A binder for this site on carbonic anhydrase had to solve a problem of mixed chemistry. A short stretch of helix and its neighbouring loops presented hydrophobic side chains among charged ones, and covering the former risked stripping water from the latter. The binder studied here was a nanobody of 121 residues. Every structure and binding outcome was computed, and none was measured.

Target sequence: MKDAKFAVAVNCMDGRVQVPVINFLKEKYGVDYVDMITEPGPDKILAENRSSSAADSIRKRVEISITKHFSKLIAVVAHYDCAGNPVDREIHIKHLHAAVETVKSWGFDADVIGLWVDDKWQVHEVIGIR

Starting nanobody: DVQLVESGGGLVQAGGSLRLSCAASGFTFGDYPMYWGRQAPGKGREWVSGINASGSSTAYASSVKGRFTISRDNAKNTLYLQMNNLKPEDTALYYCARESGDDYGPSLDYWGQGTQVTVSS

Structure prediction before any mutation:
């Protein structure tokens, strides 16, 4: 079995942002695969509903990626025109910061970043490792 | 038959160190990720640390990161756990495990009988 490198992305279910996020993580962080965990508007869920069953389900799936695939990178994704969080970019970025803090509070042995996918479907790393 | 035998446990004072070993036989050790888990009295099993087949990637529970180091020697079919700065909360039966393929959380197909670690204050 090859020692492939994984990242995990907590992304919206929106089909427009799957491949852009995968390509960004593969290109910038050199991972071979991206475990994709989806919910509608996960930035809002993790920012405002961090004790919800949806947030707990996300945490458990991230745990699988960390413990089974040895993922060292968790990306939290917000995007333009999100049906699950229909707010403007400014509010999405505030939610993204809060969501990243929620994921960091889970204490996994991995770095946490925040990504924004814009109206041209380009990915921006707005919260980096440091 | 797959066999995992833990050793190196014992009684130690807080702040002390122990090194656990897990001798593996009955399978191609170097082909499998390996894990350490523990079970404190009256509690469920807790994943502690994992290491991929080659040993190039490791992962730790937040409660032990910075204090414990997992390693393996594939030539000797042995898994190790170096435990430093031990705390009373680390008191548990420690066991090594091999992945069974469960898709939800750590999958433990084969277990050793465990080695007891007791940390006194």
């Amino acid at each position: 079995m090859k020692d492939a490198k994984f990242a995990v992305a907590v992304n919206c279910m929106d089909g427009r942002v799957q491949v852009p996020v995968i390509n960004f993580l593969k290109e910038k962080y050199g991972v071979d695969y991206v475990d994709m965990i989806t919910e509608p508007g996960p930035d809002k869920i993790l920012a405002e509903n961090r004790s919800s069953s949806a947030a707990d389900s996300i945490r458990k799936r991230v745990e699988i990626s960390i413990t089974k695939h040895f993922s060292k990178l968790i990306a939290v994704v917000a995007h333009y025109d999100c049906a699950g969080n229909p707010v403007d970019r400014e509010i999405h970025i505030k939610h993204l910061h809060a969501a990243v803090e929620t994921v960091k509070s889970w204490g996994f042995d991995a770095d946490v970043i925040g990504l924004w996918v814009d109206d041209k479907w380009q990915v921006h790393e707005v919260i980096g490792i440091r | 038959d797959v066999q995992l035998v833990e050793s190196g446990g014992g009684l130690v004072q807080a702040g002390g160190s122990l090194r656990l070993s897990c001798a593996a036989s009955g399978f191609t050790f170097g082909d499998y990720p390996m894990y350490w888990g523990r079970q404190a009295p009256g509690k469920g099993r807790e994943w502690v640390s994992g290491i991929n087949a080659s040993g190039s990637s490791t992962a730790y529970a937040s409660s032990v990161k910075g204090r414990f180091t997992i390693s393996r020697d594939n030539a000797k079919n042995t898994l190790y756990l170096q435990m430093n700065n031990l705390k009373p909360e680390d008191t548990a039966l420690y066991y090594c495990a091999r992945e069974s393929g469960d898709d939800y959380g750590p999958s433990l197909d084969y277990w050793g009988q465990g080695t007891q670690v007791t940390v006194s204050s």

Residues were numbered sequentially along each chain, without an antibody numbering scheme. Initially, the binder's CDR1 and CDR2 loops met target F70, CDR3 lay against target I64, T67 and K68, and the framework reached target T67, G107 and D109. Each mutant was made from, and compared with, the running best.

## Mutant 1

For A59→V and E99→D, the model expected binding to rise greatly. In CDR2, alanine had only grazed target F70, whereas the branched valine packed against the ring. In CDR3, the shorter aspartate kept the salt bridge to target K68 while giving up glutamate's packing there. Framework W47 also gained a hydrogen bond to target E63. Better burial of the phenylalanine was a plausible cause, although neither change was isolated. Both were carried forward.

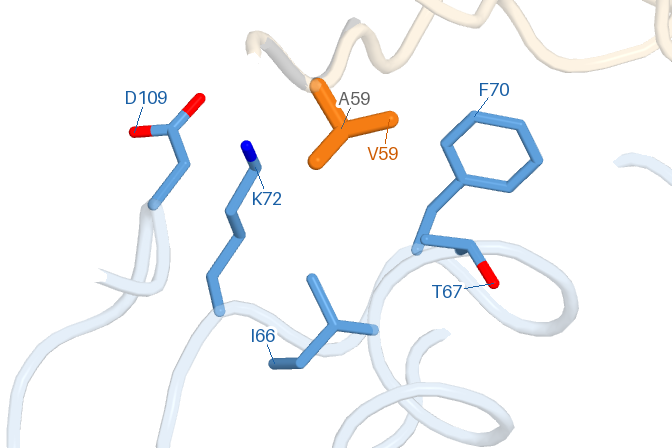
A59→V is shown near target I66, T67 and F70, with the old side chain gray, the new one orange and target residues blue. In every panel, a dashed line is a polar contact in that particular model; the text counts only contacts that most of the models share.

## Mutant 2

With A53→P and V59→A, the binder was expected to bind less tightly. The CDR2 proline settled against target K2, but alanine again scarcely reached target F70, and binder W47 lost its bond to target E63. The new contact apparently could not repay these losses.

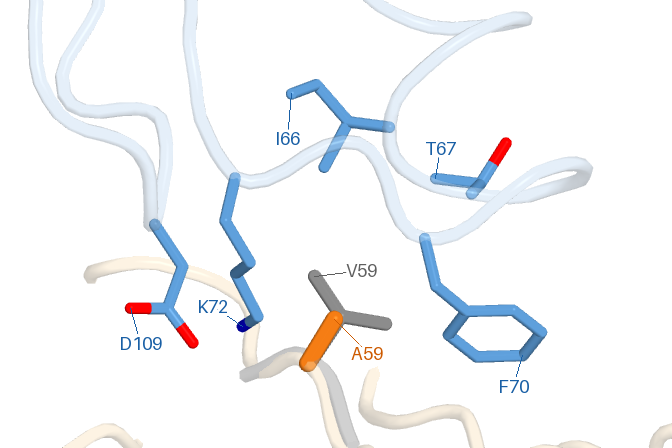
V59→A is shown beside target I66, F70 and K72.

## Mutant 3

The prediction for D31→Y and S56→R was little change in binding. Tyrosine removed a CDR1 salt bridge to target K2. In CDR2, arginine replaced serine's hydrogen bond to target D3 with a salt bridge and bonded to the backbone of target M1, while binder N52 gained a bond to target D3. Losses and gains may have cancelled, and neither change was kept.

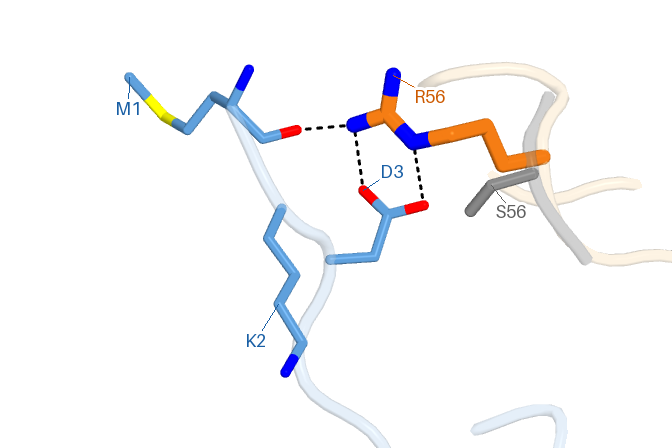
S56→R is shown with target M1, K2 and D3.

## Mutant 4

After Y35→Q and V59→W, predicted binding deteriorated sharply. Both original residues had rested against target F70, and the CDR1 tyrosine had also bonded to the backbone of target T67. The mutant could not be placed reliably, so its contacts were unknown. Loss of the tyrosine ring or crowding by tryptophan could have been responsible.

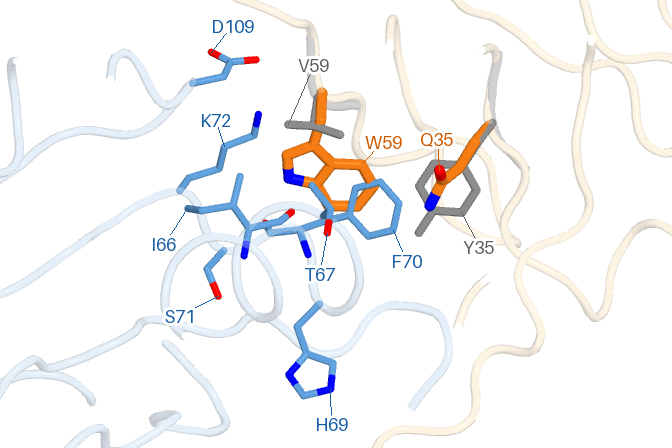
V59→W and Y35→Q are laid onto the earlier design's pose, near target T67 and F70.

## Mutant 5

Together, V59→A and D102→L strongly disfavoured binding in the model. Alanine still packed against target F70 this time, but the bond from binder W47 to target E63 disappeared. In CDR3, leucine lost aspartate's backbone hydrogen bond to target K68 and found no stable partner. Replacing an acid with a hydrophobic group near lysine probably added to the cost.

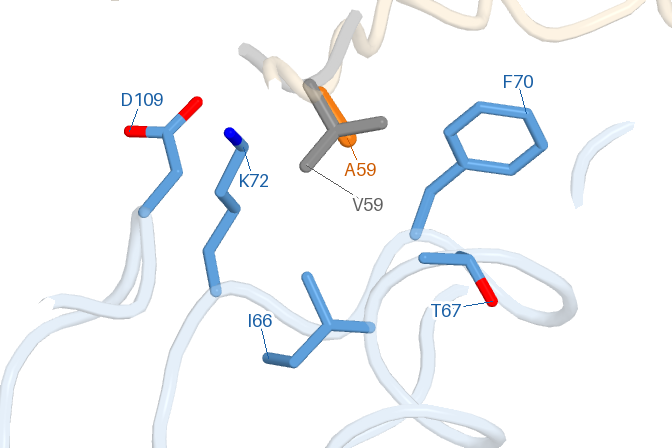
V59→A is shown among target I66, T67 and F70.

## Mutant 6

With N52→M and V59→N in place, computed binding was about the same as for the running best, which was retained. Both CDR2 positions stayed against target F70, methionine also reached target D3, and asparagine bonded to the backbone of target I66 and T67. These gains perhaps offset the lost hydrogen bonds of binder Y35 and W47 and the lost packing of binder S57.

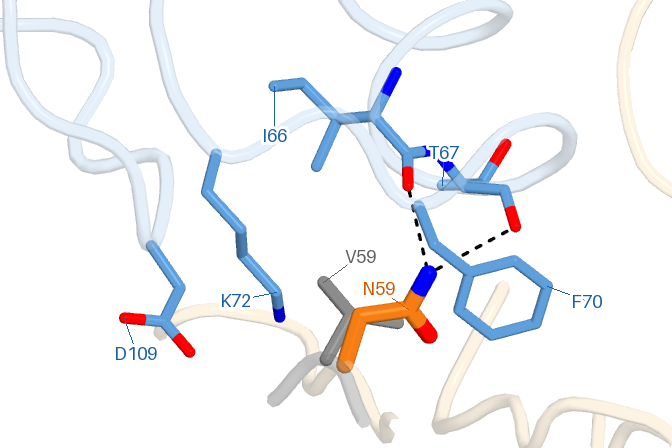
V59→N is shown with target I66, T67 and F70.

## Mutant 7

For G105→K and S107→M, the model expected binding to hold. Lysine forfeited glycine's backbone hydrogen bond to target K68, and methionine, like serine before it, merely brushed that residue. This CDR3 bond therefore seemed dispensable here. The changes were not kept.

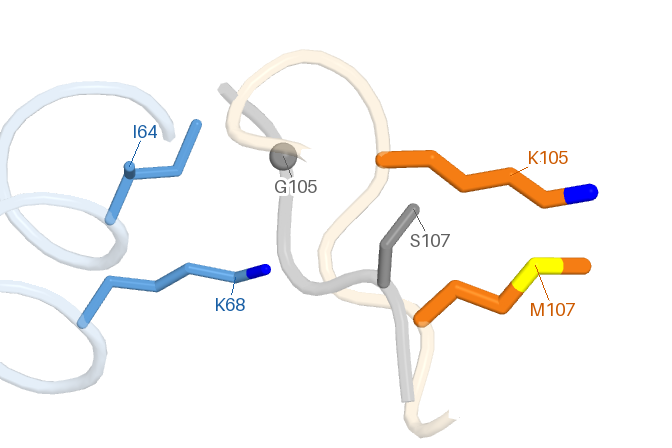
S107→M and G105→K are shown near target I64 and K68.

## Mutant 8

With G30→A and S100→Y, the binder was expected to bind about as tightly. CDR1 position 30 remained marginal to target K2. In CDR3, where serine had made little contact, tyrosine lay against target T67 and K68 and formed a backbone hydrogen bond with the lysine. Binder D102 lost its own such bond, suggesting an even exchange, and the running best stood.

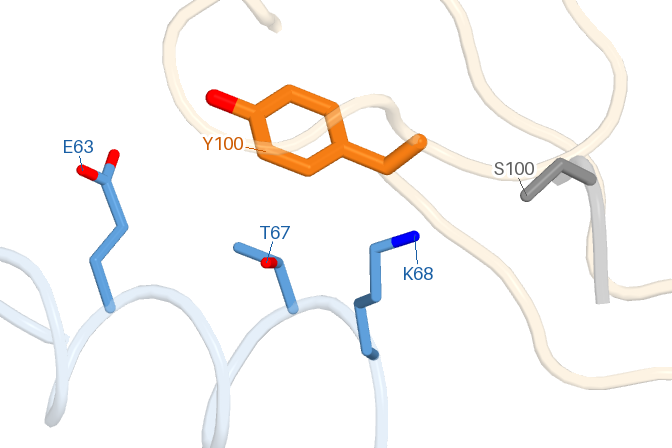
S100→Y is shown near target E63, T67 and K68, with the old binder laid onto the new pose.

## Mutant 9

The prediction for S56→T and D102→S was essentially unaltered binding. Threonine lost the CDR2 hydrogen bond to target D3, while serine preserved the CDR3 backbone bond to target K68. Neither the lost bond nor the charge at binder position 102 appeared essential. The pair was set aside.

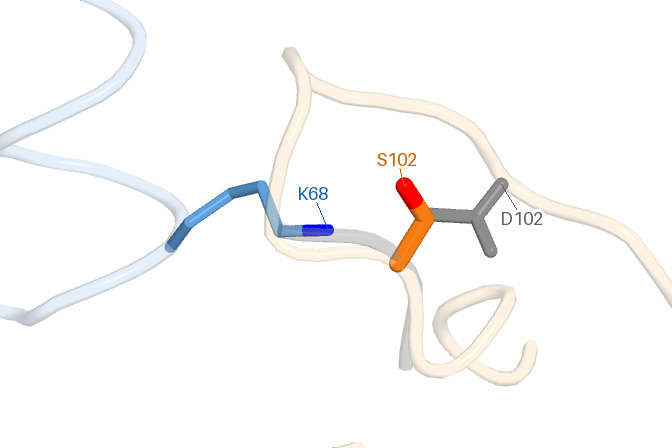
D102→S is shown beside target K68.

## Mutant 10

After T58→Y and G105→Y, modelled binding deteriorated. CDR2 position 58 kept its backbone bond to target K72. The CDR3 tyrosine traded glycine's bond to target K68 for packing against target E63 and T67, and binder V59 gained contact with target I66. These contacts did not readily explain the decline.

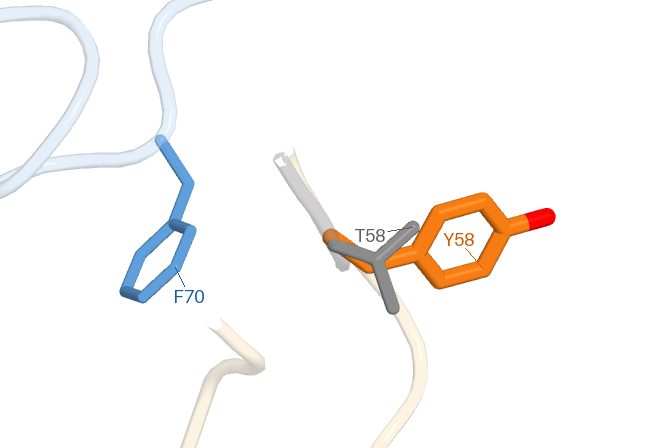
T58→Y is shown with target F70.

## Mutant 11

Within CDR3, D99→I and G105→T were predicted to disfavour binding. Isoleucine touched target K68 but could not form aspartate's salt bridge, and threonine lost the backbone bond to the same lysine. Binder W47 also released target E63. Covering a charge while removing its partner was a likely penalty.

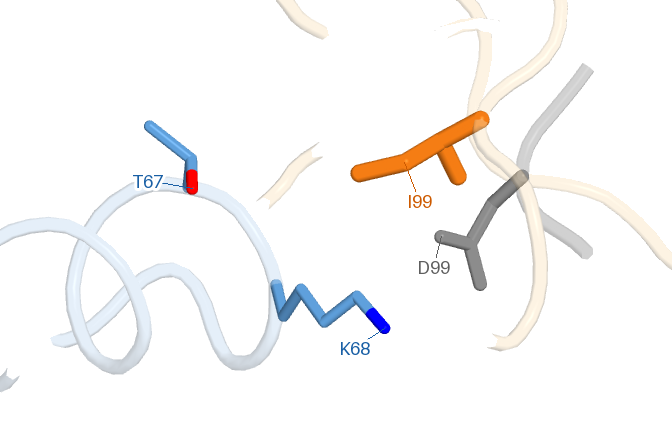
D99→I is shown near target T67 and K68.

## Mutant 12

With S100→D and Y104→T in place, predicted binding was stronger than for the running best. Serine had hardly reached target K68, whereas aspartate formed a salt bridge with it. Threonine lightly touched target I64, where tyrosine had held no steady contact. Binder S107 gained a backbone bond to the lysine, and framework S62 met target G107. Added charge pairing in CDR3 was the likeliest explanation, though the changes were not separated. Both were carried forward.

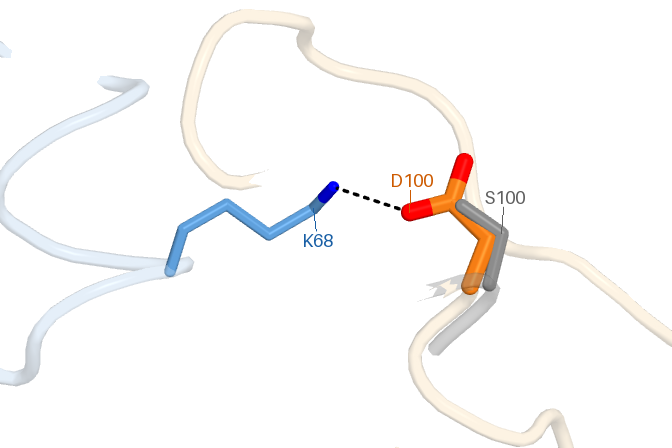
S100→D is shown beside target K68.

## Mutant 13

For G50→I and S56→N, both in CDR2, the model expected binding to fall. Isoleucine pressed against target T67 and F70, where glycine had offered almost nothing, but binder P33 and Y35 lost their packing on the ring, and Y35 its bond to target T67. Asparagine also lost serine's bond to target D3. The added bulk seemed to displace CDR1.

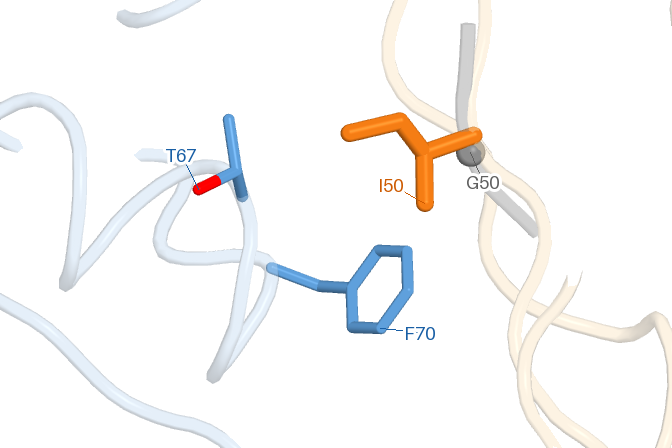
G50→I is shown with target T67 and F70.

## Mutant 14

With S57→Y and D103→N, the binder was expected to bind less tightly. The CDR2 tyrosine kept serine's contact with target F70 and extended to target D3, while asparagine loosened CDR3's contact with target H69. Either shielding the target's aspartate from water or removing an acid near the helix might have been costly.

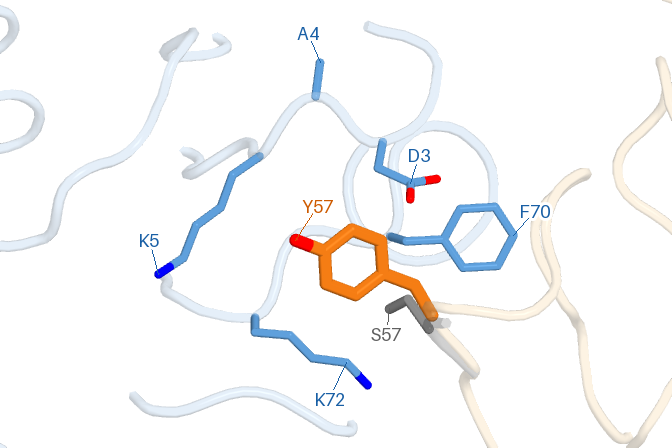
S57→Y is shown near target D3, F70 and K72.

## Mutant 15

The prediction for S57→L and V59→N was reduced binding. Both CDR2 positions still met target F70, and asparagine again bonded to the backbone of target I66 and T67. Although binder N52 gained a bond to target D3, binder W47 lost target E63, and binder D100 and S107 lost their bonds to target K68. Since mutant 6 had tolerated this asparagine, the leucine or the disturbance of CDR3 may have mattered more.

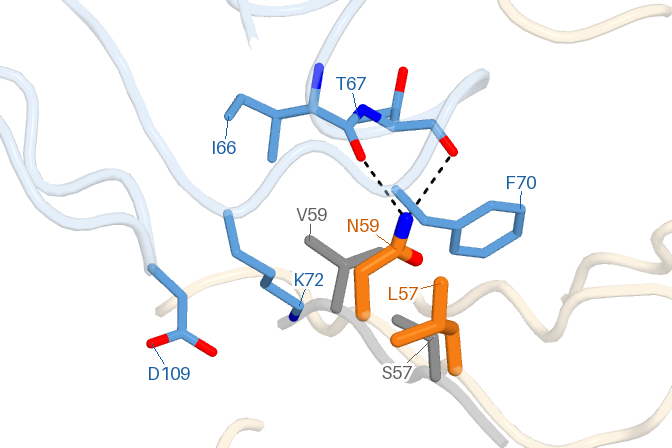
V59→N and S57→L are shown with target I66, T67 and F70.

## Mutant 16

After D99→E and G105→Y, computed binding declined. Glutamate lay against target K68 without a salt bridge, and tyrosine exchanged glycine's bond to that lysine for packing on target I64. Binder D100 and D102 also lost their bonds to the lysine, although D103 gained one, and framework S62 left target G107. The larger residues probably rearranged CDR3 at the expense of its charge pairing.

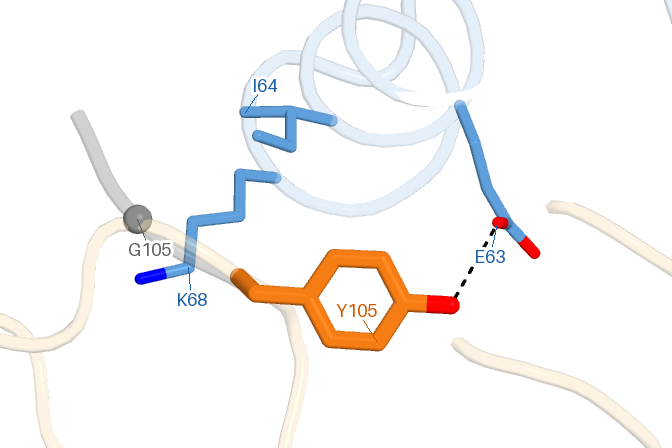
G105→Y is shown near target E63, I64 and K68.

## Requirements of the site

The best design overall was mutant 12, carrying A59→V, E99→D, S100→D and Y104→T. Its predicted binding was far better than that of the starting nanobody, with moderate confidence in the modelled interface.

Final sequence: DVQLVESGGGLVQAGGSLRLSCAASGFTFGDYPMYWGRQAPGKGREWVSGINASGSSTVYASSVKGRFTISRDNAKNTLYLQMNNLKPEDTALYYCARDDGDDTGPSLDYWGQGTQVTVSS

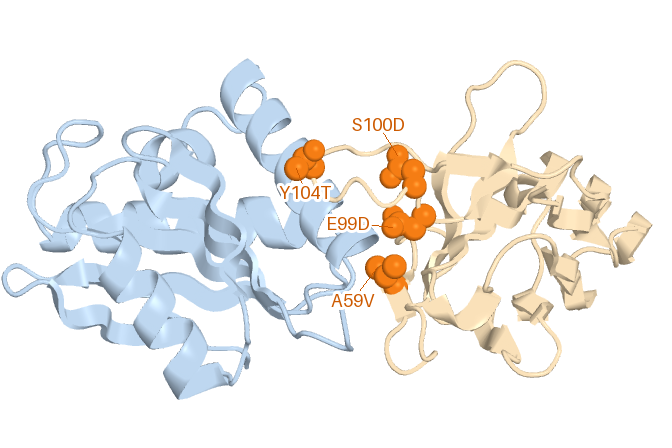
The final complex is shown with the target pale blue, the binder pale orange and side chains that differ from the start as orange spheres.

The predictions favoured a binder organised around target F70 and K68. The phenylalanine was enclosed by binder P33, Y35, N52, S57 and V59, with a medium-sized side chain suiting position 59: valine was preferred, and asparagine was tolerated in one setting. The lysine was best met by short acids at binder positions 99 and 100, supported by CDR3 backbone hydrogen bonds. Framework W47 and K65 flanked these centres, bonding to target E63 and D109 respectively.

Because the changes came in pairs, the cautions remained inferences. The predictions argued against alanine or tryptophan at binder position 59, bulk at 50 or 57, tyrosine at 105 and replacement of the aspartate at 99. Overall, they favoured compact side chains that preserved the enclosure of the ring and paired the lysine's charge over larger ones that merely added contact.